Q: One isoleucine, on a strand of the nucleoid-associated protein DEALK_16500, meets two loops of a nanobody at once. What surrounds it?

The target sequence is: MDFSKVKQAMELKQQLDKIQKELAKIIVEAERGPVKVTANGQQKLISITINPEAVIPAKTKQLEDNILKTINDAMEKAKKESSKQMAGMMGGMGLPGLG

The starting nanobody is: EVQLLESGGGLVQAGDSLRLSCAASGRTSSIKTMGWFRQAPGKEREFVAAILLSVGTTYYADSVKGRFTISRDNAKNTVYLQMNSLKPEDTAIYYCAASSRSVIPRIDSPSDYDYWGQGTQVTVSS

Folding the sequences together gives this model.
């Protein structure tokens, strides 16, 4: 057993854990009509907010479409910003090339 | 334009509490995030707390978690920082900051905030 290899693996895991915590600090918001969605750089949804004036039973399908599109917009923004920040973090931190 | 005005600073004893206020004026409907930073003499400006105005989600520096609470009153365009169990190391100029960005690369980075107040002094004596 090569103990230096075990230490290197533990240090890499610590760096990857730090990157995940830093990604949680990235905040994105998307909005379509009455719907706002907030997500973070881990691509976790933080919140969905709907203007109550848009909650109309006869227009449920329309609201559902807006929610879906807004969630997808937020997730795309989160993915894009995460990728950009991760490239900078890896380059600035001297991490092994993962990408 | 957005203007931020802090108030509530002062001189207190270790263990005391203070409540800071930051009132926003101008084009406040564009503000999405507000926060507090502080700068002690000879040190860099550091993150204290932030709140996402639309949803109320809060973020704290590790050094203040459990002692400080950020809150908002959207009707008054104001955020508050309740500072409990104050310590001499909390002595600093406290700055209110705001961002209108829909993407914030780092919630705890001063460079991601567009608007800044003049600061309010908090001094905690032992």
């Amino acid at each position: 057993m090569d103990f230096s290899k075990v230490k290197q693996a533990m240090e890499l895991k610590q760096q990857l854990d730090k990157i995940q915590k830093e990604l949680a600090k990235i905040i994105v918001e998307a909005e379509r009509g009455p719907v706002k969605v907030t997500a973070n750089g881990q691509q976790k949804l933080i919140s969905i907010t709907i203007n109550p004036e848009a909650v109309i039973p006869a227009k449920t399908k329309q609201l559902e479409d807006n929610i879906l599109k807004t969630i997808n917009d937020a997730m795309e923004k989160a993915k894009k910003e995460s990728s950009k920040q991760m490239a900078g973090m890896m380059g600035g931190m001297g991490l092994p090339g993962l990408g | 334009e957005v203007q931020l005005l802090e108030s509530g600073g002062g001189l207190v004893q270790a263990g005391d509490s203070l409540r800071l206020s930051c009132a926003a004026s101008g084009r406040t409907s564009s503000i999405k995030t507000m926060g507090w930073f502080r700068q002690a003499p000879g040190k860099e400006r550091e993150f204290v707390a932030a709140i996402l105005l639309s949803v109320g989600t809060t973020y704290y520096a590790d050094s203040v978690k459990g002692r400080f609470t950020i809150s908002r009153d959207n009707a008054k365009n104001t955020v508050y920082l309740q500072m409990n169990s104050l310590k001499p190391e909390d002595t600093a100029i406290y700055y209110c900051a705001a961002s209108s960005r829909s993407v914030i690369p780092r919630i705890d980075s001063p460079s991601d905030y567009d608007y800044w107040g003049q600061g309010t002094q908090v001094t905690v004596s032992s």

A: That is target I27, with each chain numbered sequentially. Binder L52 and Y59 in CDR2 and I107 in CDR3 rest against it. CDR3 also runs alongside the strand, with S102, I104 and I107 making backbone hydrogen bonds to target E29, I27 and K25. Binder K32, R106 and D108 form salt bridges with target E29, E22 and K25, respectively. Every structure and binding effect described here is computed, not measured.

Q: The first step makes V55→I in CDR2 and D108→L in CDR3. What happens?

A: Predicted binding is reduced. Binder V55 lies against target S47, and D108 pairs with target K25, a salt bridge leucine cannot make. The variant has no reliable placement, so its new contacts are unknown, and the start remains the running best.

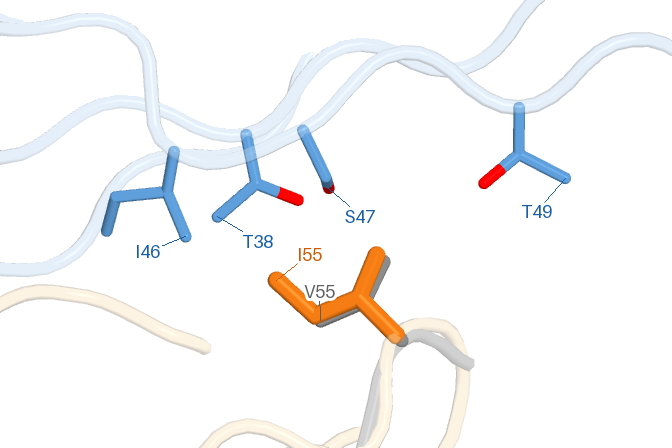
V55→I overlaid on the earlier pose near target I46 and S47, with the old side chain gray, the new one orange and target residues blue. Only one of the repeated predictions is pictured each time, with dashes for its possible hydrogen bonds; the text counts only contacts that most of the models share.

Q: What about S102→R with R106→I, both in CDR3?

A: The predicted effect is negative, and the pose is uncertain. Isoleucine gives up R106's salt bridge to target E22. S102 bonds to target E29 through its backbone, which arginine could in principle still do.

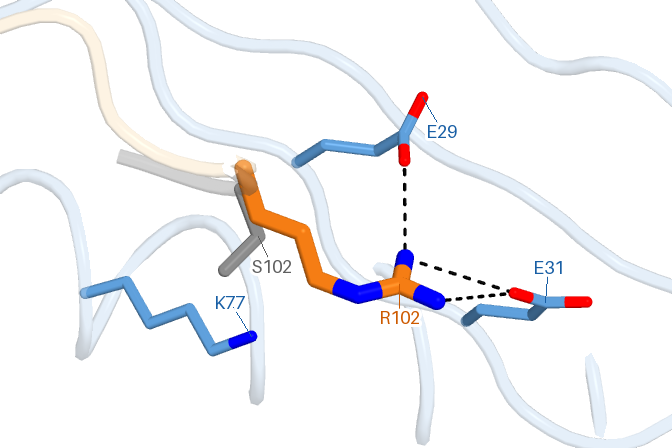
S102→R with target E29, E31 and K77.

Q: And L52→Y with S102→V?

A: The modelled interaction gets weaker. Tyrosine may be too bulky where L52 meets target I27, and valine adds a branch beside the backbone bond to target E29. With no dependable pose, neither can be singled out.

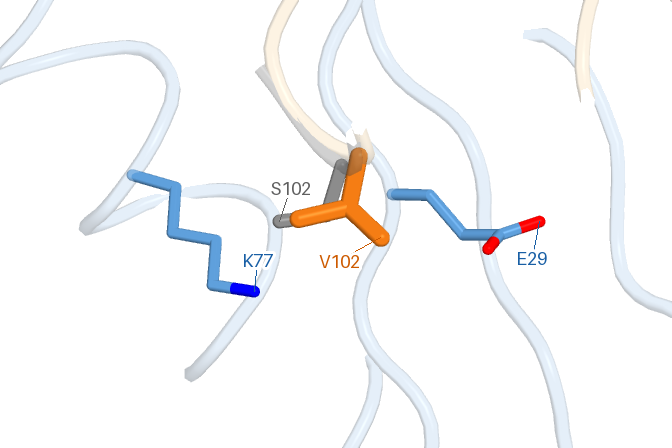
S102→V beside target E29 and K77.

Q: How does L52→I fare with R106→V?

A: This variant is less likely to bind, by the model, and its position is unresolved. Isoleucine reshapes the side chain that touches target I27. Valine removes a positive charge close to target K25, but also the one that pairs with target E22.

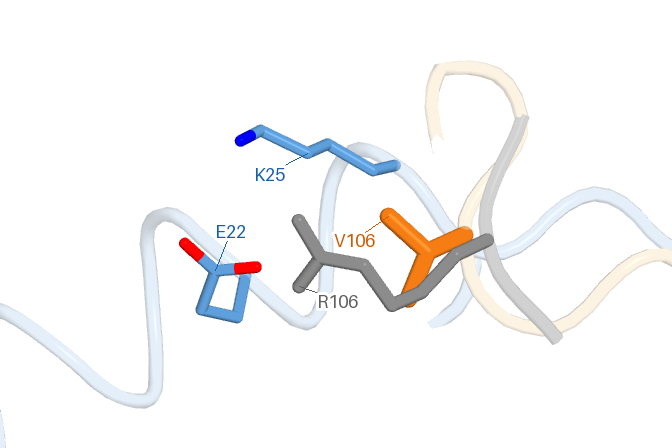
R106→V with target E22 and K25.

Q: What does P105→Y do alone?

A: It reduces predicted binding. This CDR3 proline only grazes target K25, I26, E81 and Q85, and the variant cannot be placed reliably. Proline may hold the loop in shape, or there may be no room for a large ring.

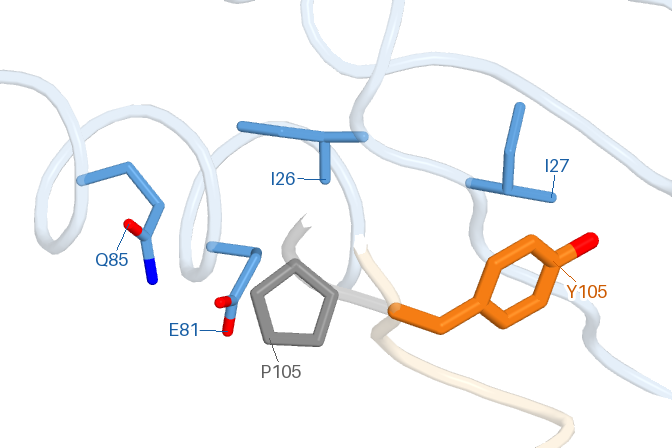
P105→Y overlaid on the earlier pose, among target I26, I27, E81 and Q85.

Q: Next come V103→R and I107→V in CDR3. What is the result?

A: The predicted effect is negative, with no trustworthy pose. V103 nestles against target V28 and E81, while I107 covers target K25 and I27. A long charged side chain at the former and a shorter one at the latter could each loosen the fit.

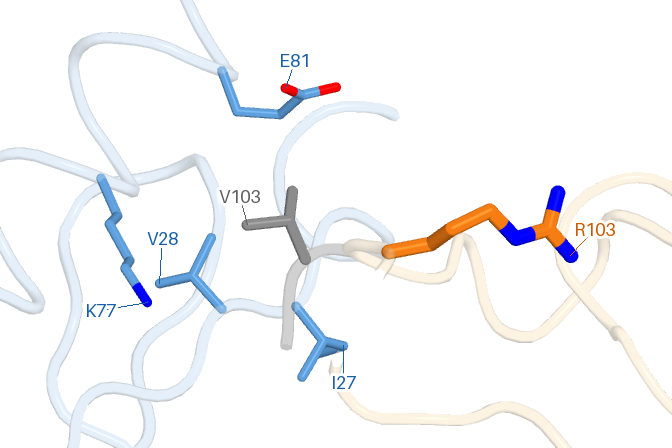
V103→R overlaid on the earlier pose, near target V28, K77 and E81.

Q: What about D108→I by itself?

A: The modelled interaction weakens, and the placement is doubtful. Aspartate both touches target K25 and offsets its charge. Isoleucine offers only a nonpolar surface, which suggests that the salt bridge matters.

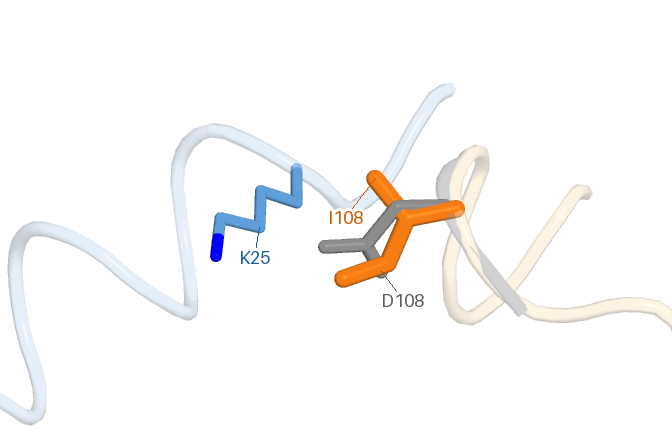
D108→I beside target K25.

Q: And S54→E in CDR2 with S102→Y?

A: Predicted binding is reduced. S54 hydrogen-bonds to target E29, so glutamate could set one negative charge against another. Tyrosine adds bulk beside the same target residue, and the unsettled pose leaves its role unclear.

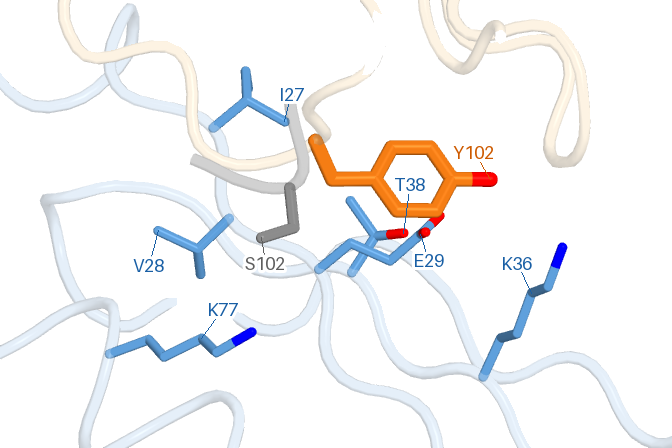
S102→Y overlaid on the earlier pose, near target E29, K36 and K77.

Q: What comes of I104→V with R106→I?

A: The model makes this pair less likely to bind and finds no firm pose. Valine could keep I104's backbone bond to target I27, but isoleucine at 106 cannot keep the salt bridge to target E22.

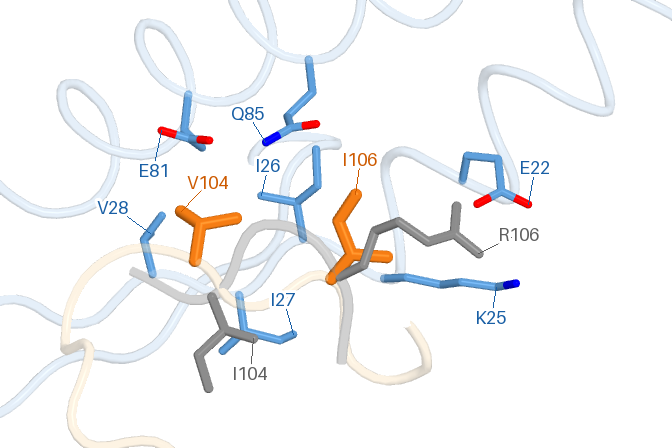
I104→V and R106→I with target E22, K25 and I27.

Q: And if I104→V comes with S54→I?

A: The predicted effect is negative, again without a reliable structure. Isoleucine lacks the hydroxyl that S54 offers target E29. Valine trims a CDR3 residue paired with target I27, and either change could contribute.

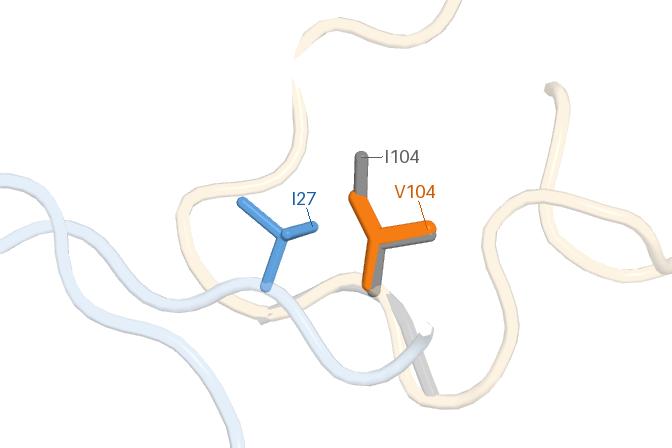
I104→V beside target I27.

Q: What about R106→I with D108→T?

A: The modelled interaction gets weaker, and the pose is unclear. These mutations remove the charges that pair with target E22 and K25, a plausible cause. The start is still the running best.

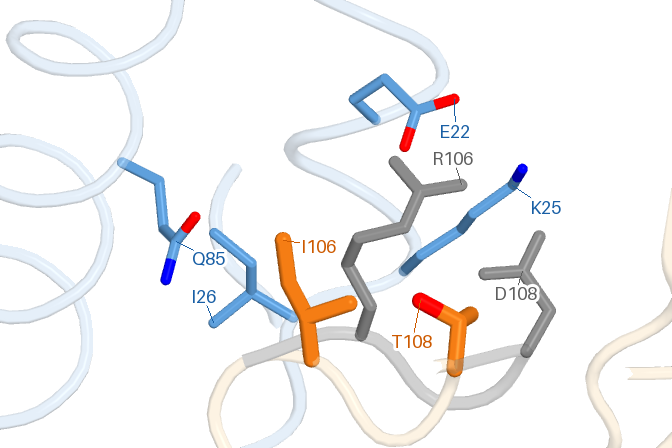
R106→I and D108→T with target E22 and K25.

Q: How do V55→S and T57→I in CDR2 fare?

A: Predicted binding is greatly improved, and this becomes the running best. Serine only brushes target S47, where valine sat against it. I57 keeps threonine's contact with target I46 and offers a more hydrophobic partner, which may suit it better. Binder S102 also gains a hydrogen bond to target K77. Neither mutation can take the credit alone.

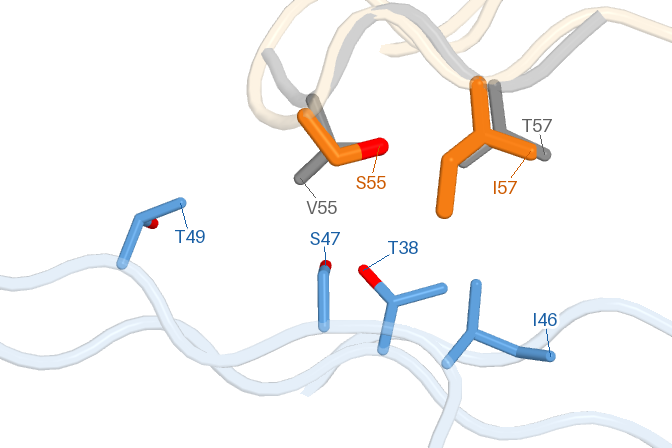
V55→S and T57→I with target T38, I46, S47 and T49.

Q: On that design, what do I57→P and P105→G do?

A: Their predicted effect is negative, so both are dropped. P57 still touches target I46. G105 trades proline's contact with target E81 for a backbone hydrogen bond to target Q85, and binder S55 gains a bond to target S47. The contacts do not explain the decline; altered backbone flexibility might.

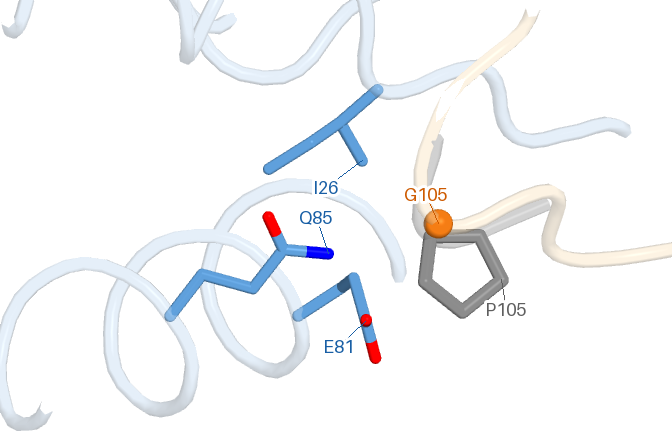
P105→G with target I26, E81 and Q85.

Q: What about K32→R in CDR1 with S102→Y?

A: The modelled interaction gets stronger, giving a new running best. Lysine pairs with target E29, whereas arginine's broader charged group also reaches target E31, despite lying near positive target K36. Y102 keeps the backbone bond to E29, lays its ring against that residue and hydrogen-bonds to E31, giving up serine's bond to target K77. Binder P105 gains a backbone bond to target Q85. The earlier setback with Y102 may therefore reflect its partner, S54→E, or the different background.

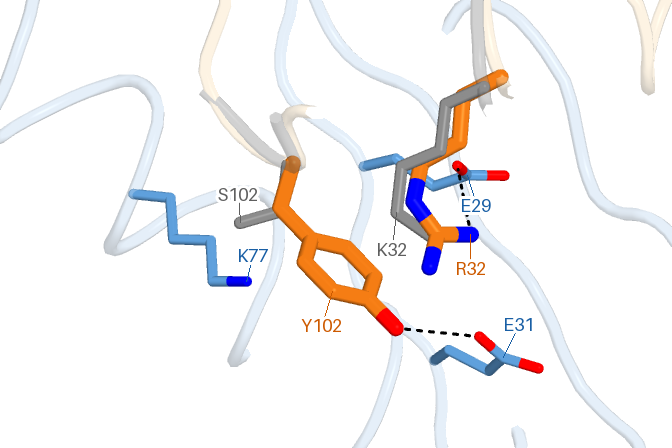
S102→Y and K32→R with target E29, E31 and K77.

Q: And P105→M with I107→G?

A: Predicted binding is sharply reduced, with no credible pose, and the pair is discarded. Methionine replaces the proline that meets target E81 and Q85. Glycine removes the side chain covering target K25 and I27. Together they probably make the loop floppier as well.

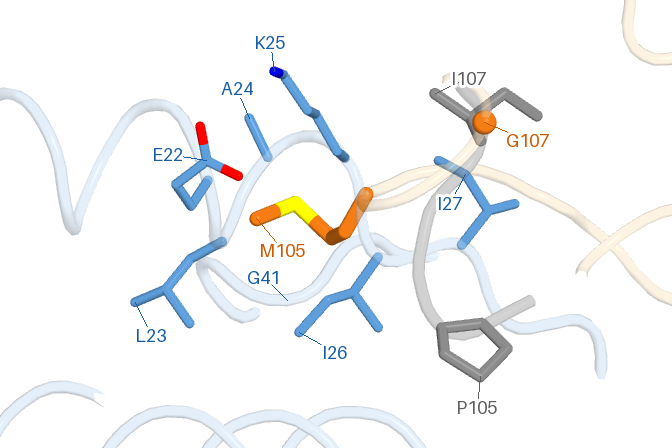
P105→M and I107→G overlaid on the earlier pose, near target K25, I26 and I27.

Q: What happens with R101→G and R106→I in CDR3?

A: The variant is much less likely to bind, by the model, and is not kept. Its placement is uncertain. R101 has no lasting target contact, while R106 pairs with target E22 and leans on target K25. Every replacement of R106 has accompanied a decline, though always alongside another mutation.

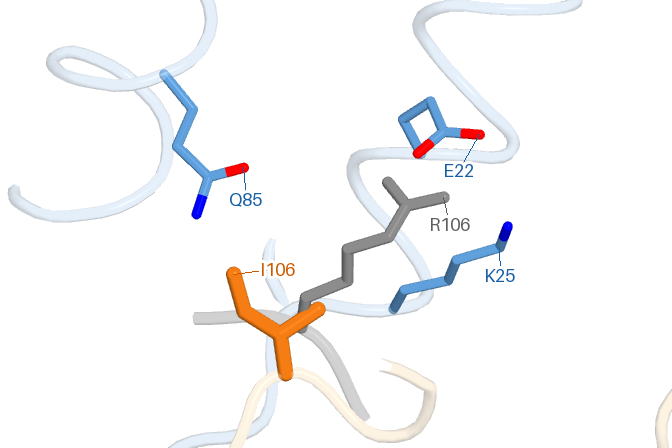
R106→I overlaid on the earlier pose, with target E22, K25 and Q85.

Q: What does D112→G do, further along CDR3?

A: The predicted effect is positive, and this becomes the running best. Neither residue steadily touches the target, and binder P105 loses its contact with target E81, so the contacts do not explain the gain. Glycine may let the loop settle more comfortably.

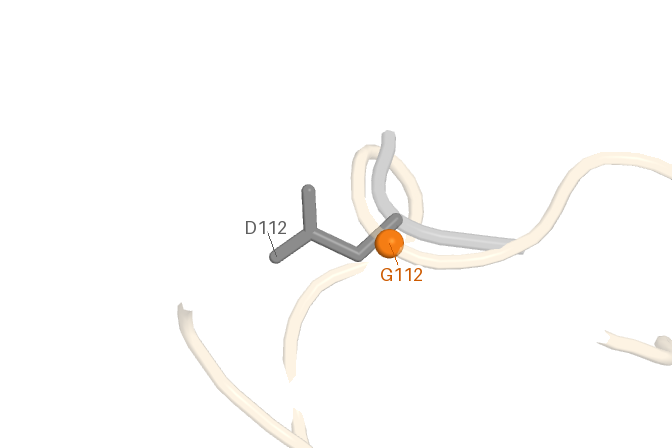
D112→G, with no target residue close enough to be drawn.

Q: And D108→E?

A: The modelled interaction gets much weaker, so aspartate stays. Glutamate has the same charge but no longer holds target K25, and binder P105 loses its bond to target Q85. Side-chain length seems to matter here as well as charge.

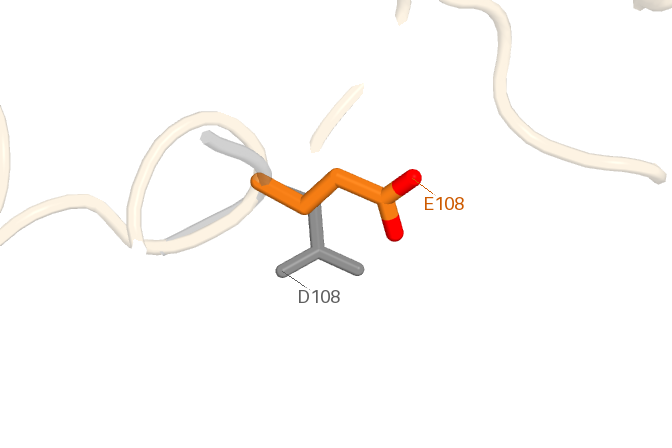
D108→E with the old binder overlaid on the new pose and no target residue close enough to be drawn.

Q: Which design is best overall?

A: The one carrying K32→R, V55→S, T57→I, S102→Y and D112→G. Its predicted binding is far better than the start's, and its interface is modelled with confidence.

Its sequence is: EVQLLESGGGLVQAGDSLRLSCAASGRTSSIRTMGWFRQAPGKEREFVAAILLSSGITYYADSVKGRFTISRDNAKNTVYLQMNSLKPEDTAIYYCAASSRYVIPRIDSPSGYDYWGQGTQVTVSS

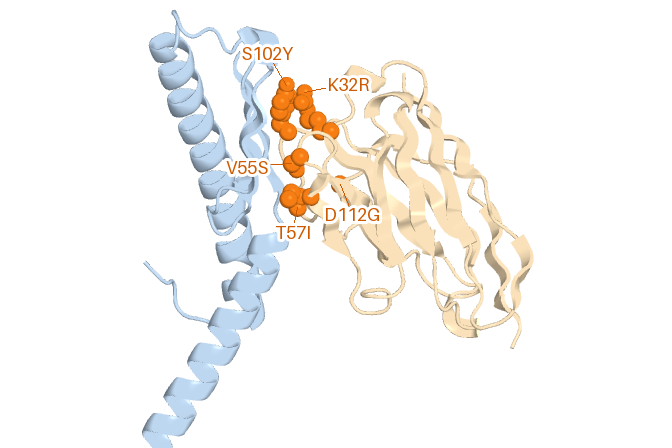
The final complex, with the target pale blue, the binder pale orange and the side chains that differ from the start as orange spheres.

Q: What does this target want from a binder?

A: The predictions favor a CDR3 that pairs its backbone with target K25, I27 and E29 through binder positions 107, 104 and 102. Hydrophobic side chains surround that pairing: binder L52, Y59 and I107 on target I27, V103 on target V28, and I57 on target I46, with a small serine at 55.

They also favor matched polar partners: R32 and Y102 for target E29 and E31, R106 for target E22, and the short D108 for target K25. Proline suits binder position 105, and glycine suits 112.

The clearest things to avoid, each tested alone, are isoleucine or glutamate at 108 and tyrosine at 105. Removing the charge at 106, shrinking I107 or replacing S54 also looks unfavorable, though that evidence comes only from paired mutations.